Biochemist: The target is thioredoxin from Candidatus Melainabacteria bacterium: MYNIFMITKLDEKNFDEYTKSGLKVVEFFAEWCGYCKMQKPILEEMEKVNIGQIDAEKSPSIARKFNINGFPTMIIMKNGSEVDRLVGFHSKYDIMSVVMKYLK

The starting minibinder is: QNEGFLAGLSEEERNEVLSILEIDFNAIMDKYKKLMKAAKSKKEYERYQKEMEGKLDAIMALLN

The predicted pose of the binder on its target:
Amino acid sequence: MYNIFMITKLDEKNFDEYTKSGLKVVEFFAEWCGYCKMQKPILEEMEKVNIGQIDAEKSPSIARKFNINGFPTMIIMKNGSEVDRLVGFHSKYDIMSVVMKYLK
Amino acid sequence: QNEGFLAGLSEEERNEVLSILEIDFNAIMDKYKKLMKAAKSKKEYERYQKEMEGKLDAIMALLN
């Protein structure tokens, strides 16, 4: 079985385990956010990038920990630490340009 | 992936290739964003955008 694509849905229960290792892109979103709705299909086509999504209003303590002030915000996590971020709507090319800095 | 462009490379070779691809990716982005900003028509803008995307998609395919 192959080609199973999944964006991992994150909350307080799985955030630490998901982000503690590897290179992950974590998108903070809100359900009312129009740019977040536009961002979603772009993230879905990036199948080979490890992407987690977290609703900042359902997990406000995590959003506060990362000082999230706008939506969408993508936090680039490497081995449990934030190494970069993208604020606002971004093309898959903008996102990949940042991700490539940390593949090594 | 057992048939990827990076398959069979040592860790050092892989990191060197990734560094080159990152530089190329960003150079393409910078060049085409300048061309798109200077475009004199919507058709010229969209042509540059399509060219940029084709080149960037090719690099992304090598990362799989």

Every structure and binding outcome here comes from computation, not from experimental measurement.

What happens when the binder's arginine 14 goes to tyrosine and aspartate 57 to glutamate?

Structural biologist: The modelled interface deteriorates, so the starting design remains our baseline. On helix 1, Arg14 grazes the target's Leu103, while tyrosine finds no lasting partner. On helix 2, Glu57 keeps the aspartate's salt bridge to target Lys92 and its hydrogen bond and packing with Tyr93. These similar contacts leave the decline largely unexplained.

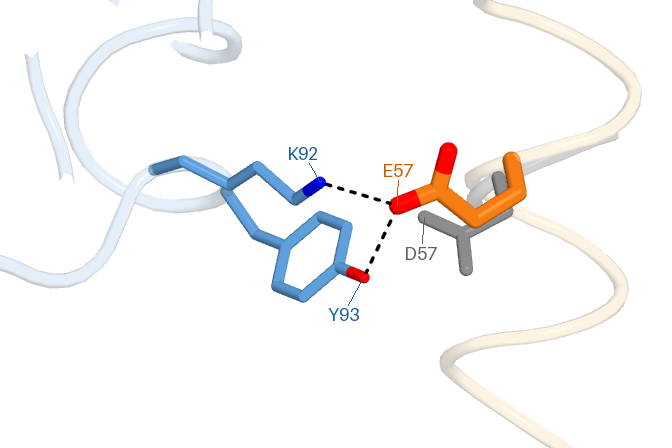
Aspartate 57 to glutamate beside target Lys92 and Tyr93, with the old side chain gray, the new one orange and target residues blue. In every panel, a dashed line is a polar contact in that particular model; the text follows the consensus of the predictions, so the two can differ.

Biochemist: What about serine 19 to aspartate with aspartate 24 to threonine?

Structural biologist: The modelled interface improves, and both helix 1 mutations enter the baseline. Ser19 hydrogen-bonds to the target's Lys104, whereas Asp19 lies against it and forms a salt bridge. Position 24 has no stable contact either way. Charge pairing is the likely benefit, though this round doesn't isolate it.

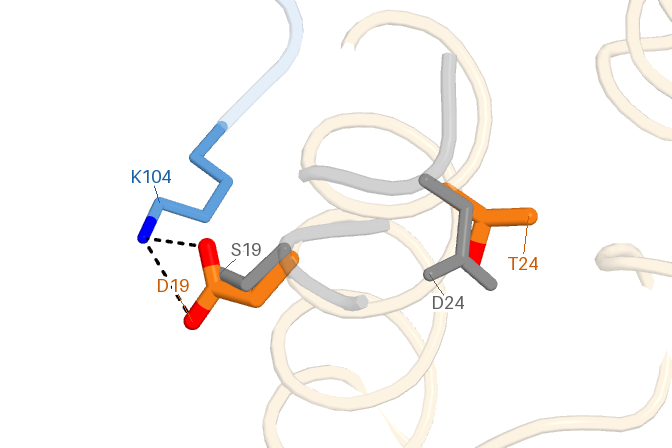
Serine 19 to aspartate and aspartate 24 to threonine, with target Lys104.

Biochemist: And methionine 29 to leucine with methionine 60 to isoleucine?

Structural biologist: This pair also improves the modelled interface and is carried forward. Position 29, on helix 1, still meets the target's Tyr93, and position 60, on helix 2, still meets Tyr93 and Met96. The partners are unchanged, but branched, less flexible side chains may fit this hydrophobic patch better.

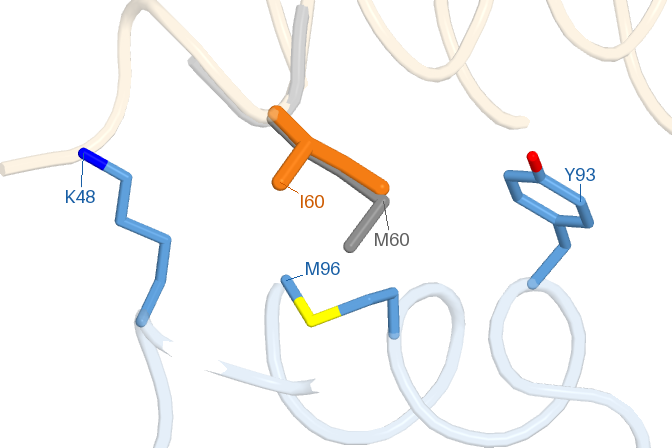
Methionine 60 to isoleucine, near target Lys48, Tyr93 and Met96.

Biochemist: How do phenylalanine 5 to tyrosine and threonine 24 to lysine fare?

Structural biologist: The modelled interface is essentially unchanged, and neither is kept. Position 5, in a loop, and position 24 make no consistent contact with the target before or after, which probably explains the indifference.

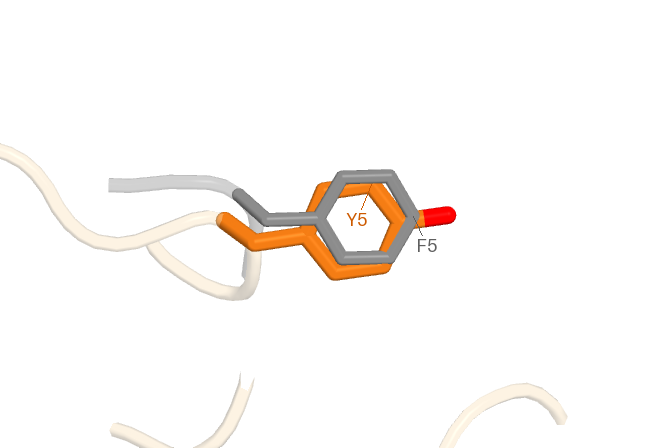
Phenylalanine 5 to tyrosine, with no target residue close enough to draw.

Biochemist: What comes of leucine 18 to lysine and isoleucine 60 to phenylalanine?

Structural biologist: The modelled interface deteriorates sharply, so the baseline stands. Leu18, on helix 1, rests against the target's Leu103 and Lys104. Lysine keeps the Lys104 contact but trades packing against Leu103 for a hydrogen bond to its backbone. Phe60 retains target Met96, leaves Tyr93 and reaches Val49 and Met100.

Elsewhere, binder Glu22 gains a salt bridge to target Lys104, and binder Arg14 loses a hydrogen bond to the Leu103 backbone. A positive charge beside Lys104, excess bulk at 60, or both could be responsible.

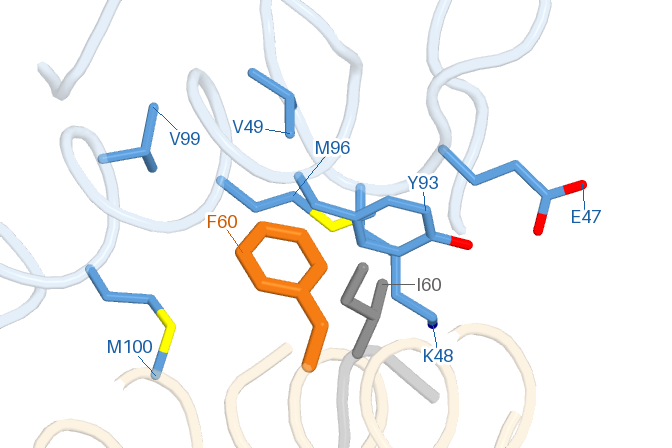
Isoleucine 60 to phenylalanine, among target residues including Val49, Tyr93, Met96 and Met100.

Biochemist: Suppose glutamate 22 goes to tryptophan and aspartate 57 to serine?

Structural biologist: Together they make the modelled interface deteriorate, and both are dropped. Trp22, on helix 1, preserves the contacts with target Met100 and Lys101 and adds a hydrogen bond to the Ser97 backbone. Ser57, however, only brushes target Tyr93, giving up the hydrogen bond there and the salt bridge to Lys92. Losing the carboxylate plausibly outweighs anything tryptophan adds.

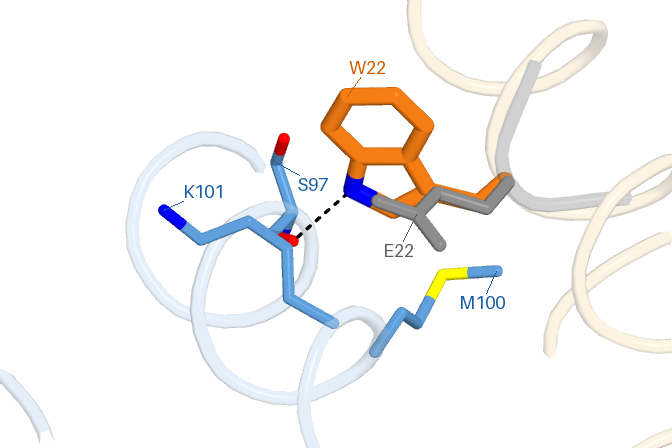
Glutamate 22 to tryptophan, beside target Ser97, Met100 and Lys101.

Biochemist: What about asparagine 15 to aspartate with phenylalanine 25 to tyrosine?

Structural biologist: The modelled interface holds about level, so the baseline stays. Both sit on helix 1. Position 15 touches the target's Lys104 either way, with no new salt bridge. Tyr25 keeps the ring's contacts with target Tyr93, Met96, Ser97 and Met100 and adds a hydrogen bond to the Tyr93 backbone. Binder Leu29 loses Tyr93, perhaps cancelling that gain.

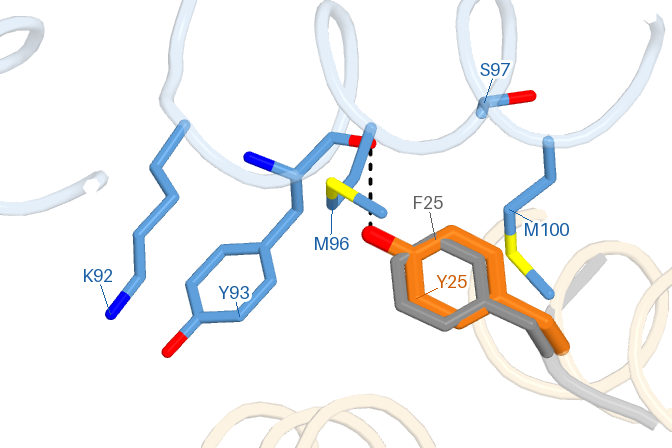
Phenylalanine 25 to tyrosine, with target Lys92, Tyr93, Met96, Ser97 and Met100.

Biochemist: And the round with methionine 52 to leucine and isoleucine 60 to methionine?

Structural biologist: Here the modelled interface deteriorates, and neither is adopted. Met52, on helix 2, reaches the target's Tyr93, but the shorter leucine doesn't hold that contact. Met60 meets target Tyr93 and Met96, as isoleucine does. The cost could come from lost reach at 52 or restored flexibility at 60.

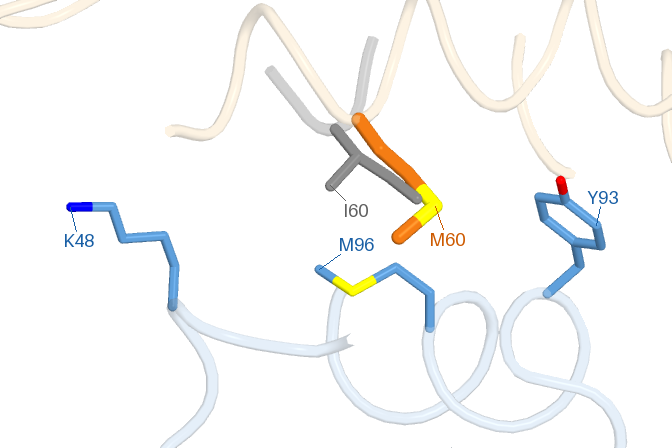
Isoleucine 60 to methionine, near target Lys48, Tyr93 and Met96.

Biochemist: What do leucine 21 to glutamine and isoleucine 59 to valine do?

Structural biologist: The modelled interface deteriorates, leaving the baseline in place. Position 21, on helix 1, skims the target's Met100 with either side chain. On helix 2, shortening Ile59 removes its own faint contact with Met100. Such marginal contacts explain little, although both mutations may thin the hydrophobic cover there.

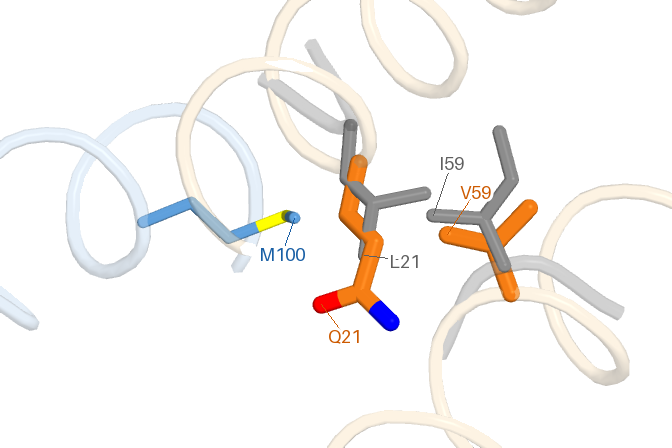
Leucine 21 to glutamine and isoleucine 59 to valine, with target Met100.

Biochemist: How about leucine 21 to methionine and asparagine 64 to aspartate?

Structural biologist: With these the modelled interface improves, and both join the baseline. Met21 still only skims target Met100, and Asp64, in the terminal loop, only brushes target Lys48, as asparagine does. Binder Leu63 shifts its packing from Met100 to Lys48. A negative charge near that lysine may help, but no salt bridge appears, and neither mutation can be credited alone.

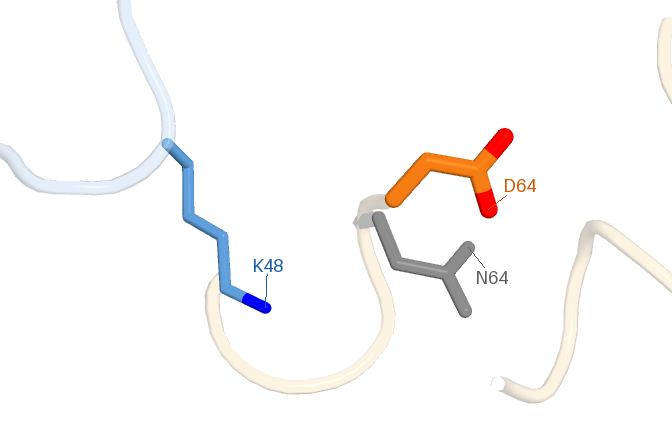
Asparagine 64 to aspartate, beside target Lys48.

Biochemist: What follows from asparagine 15 to glutamine and asparagine 26 to phenylalanine?

Structural biologist: The modelled interface deteriorates, so both are set aside. Gln15 maintains the contact with target Lys104. On helix 1, Phe26 replaces a hydrogen bond to target Ser97 with packing against Ser97 and Lys101. Meanwhile the binder's Phe25 and Leu29 lose target Tyr93, and its Lys33 loses a salt bridge to target Asp94. The new ring may displace this stretch of helix.

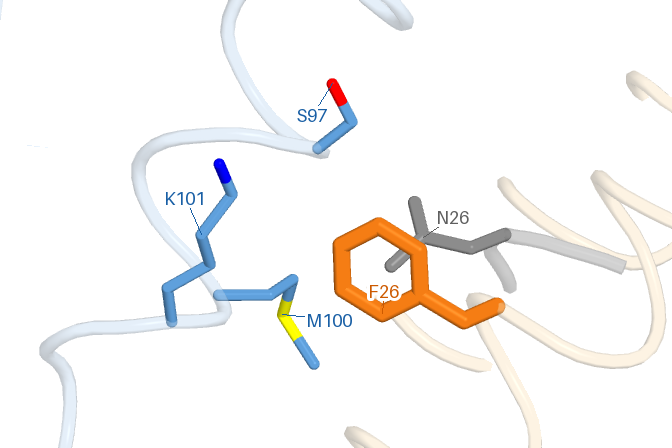
Asparagine 26 to phenylalanine, near target Ser97, Met100 and Lys101.

Biochemist: And phenylalanine 25 to glutamine with isoleucine 60 to proline?

Structural biologist: The modelled interface deteriorates severely, and we keep the baseline. There, Phe25 spans the target's Tyr93, Met96, Ser97 and Met100, while Ile60 meets its Lys48, Tyr93 and Met96. The variant cannot be placed reliably, so its contacts are unknown. Glutamine removes a broad hydrophobic surface and proline tends to break helices, so either could be damaging.

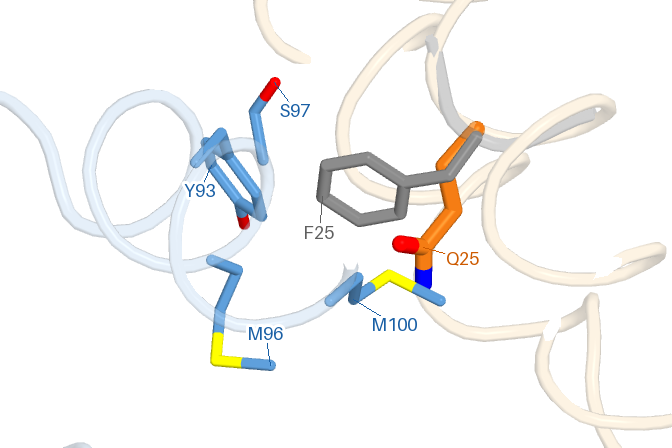
Phenylalanine 25 to glutamine, laid onto the baseline's pose beside target Tyr93, Met96, Ser97 and Met100.

Biochemist: What happens with leucine 56 to tryptophan and isoleucine 60 to tryptophan?

Structural biologist: That round brings a large deterioration in the modelled interface, and neither is retained. On helix 2, Trp56 keeps target Tyr93 and adds Met96. Trp60 keeps target Lys48 and Met96, exchanges Tyr93 for Met100 and hydrogen-bonds to the Glu47 backbone. Binder Asp64 gains a salt bridge to Lys48. Yet binder Phe25 loses Tyr93, Met96 and Ser97, suggesting that the big rings win their contacts by crowding out a more valuable one.

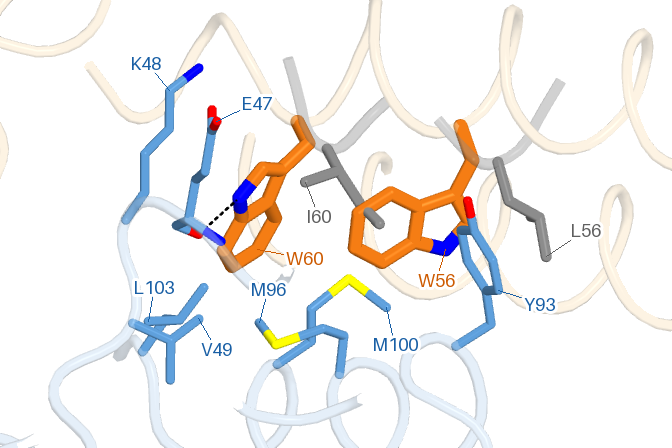
Leucine 56 to tryptophan and isoleucine 60 to tryptophan, among target residues including Glu47, Lys48, Tyr93, Met96 and Met100.

Biochemist: What about methionine 21 to arginine and leucine 56 to glutamine?

Structural biologist: Again the modelled interface deteriorates greatly, and the baseline holds. Met21 lightly touches the target's Met100, and Leu56 sits against its Tyr93. The variant's placement is too uncertain to assign new contacts. My inference is that charged or polar groups suit these hydrophobic surroundings poorly.

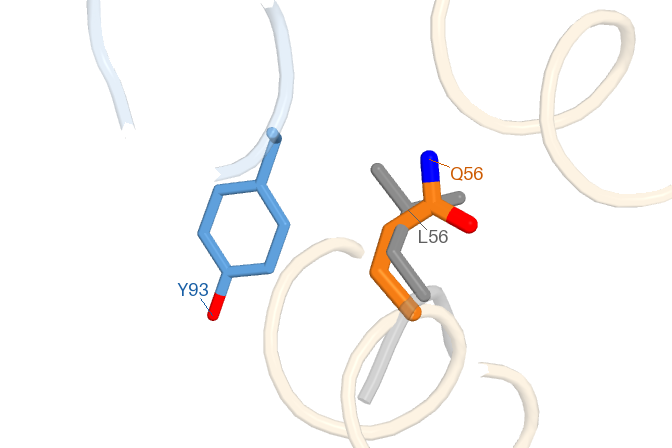
Leucine 56 to glutamine, with target Tyr93.

Biochemist: How do arginine 14 to tryptophan and asparagine 26 to lysine fare?

Structural biologist: The modelled interface deteriorates, so neither goes forward. Trp14 loses the arginine's glancing contact with target Leu103, and Lys26 loses the hydrogen bond to target Ser97. Neither finds a stable replacement, although binder Met21 settles against target Met100. Both substitutions tried at 26 sacrifice that hydrogen bond, which suggests it matters.

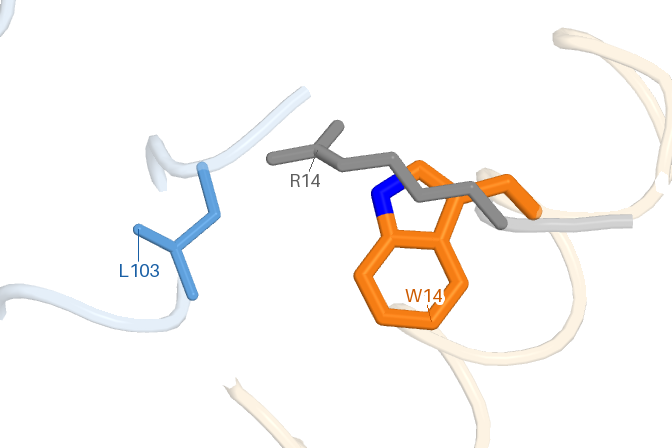
Arginine 14 to tryptophan, near target Leu103.

Biochemist: And aspartate 57 to phenylalanine with leucine 63 to phenylalanine?

Structural biologist: The modelled interface deteriorates steeply, and both are discarded. Phe57 forfeits all the aspartate's interactions with target Lys92 and Tyr93. In the terminal loop, Phe63 keeps packing against target Lys48 and Leu103 and adds Met96 and Met100, but loses the backbone hydrogen bond to Lys48. Binder Asp64 gains a salt bridge to Lys48, while binder Ile60 loses Tyr93. The additions apparently cannot repay the losses around Lys92 and Tyr93.

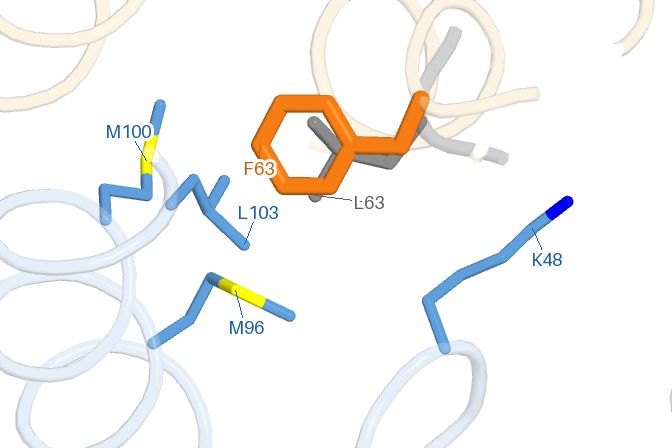
Leucine 63 to phenylalanine, beside target Lys48, Met96, Met100 and Leu103.

Biochemist: Which design comes out best overall?

Structural biologist: The current baseline: QNEGFLAGLSEEERNEVLDIMEITFNAILDKYKKLMKAAKSKKEYERYQKEMEGKLDAIIALLD

It carries Asp19, Met21, Thr24, Leu29, Ile60 and Asp64. Its modelled interface improves greatly on the starting one and is predicted with confidence.

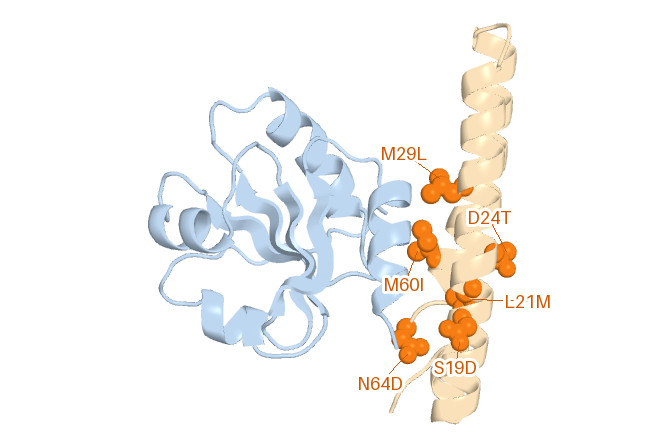
The whole final complex, with the target pale blue, the binder pale orange and side chains that differ from the start as orange spheres.

Biochemist: So what does this target want from a binder?

Structural biologist: The predictions favor a closely fitted hydrophobic face against the target helix bearing Tyr93, Met96 and Met100. On the binder, that means an aromatic ring at 25, medium aliphatic side chains at 29, 56 and 60, and methionine at 21 and 52. Leucines at 18 and 63 cover the target's Leu103.

Around that core, they favor matched polar partners: binder Asp57 for target Lys92 and Tyr93, binder Asn26 for target Ser97, binder Lys33 for target Asp94, and binder Asp19 for target Lys104.

Because the mutations come in pairs, individual preferences remain inferences. Still, the predictions argue against large rings at 56 and 60, proline in helix 2, charged or polar replacements within the hydrophobic face, and removing the carboxylate at 57. They favor preserving the fit around the target's Tyr93 over adding contacts at its expense.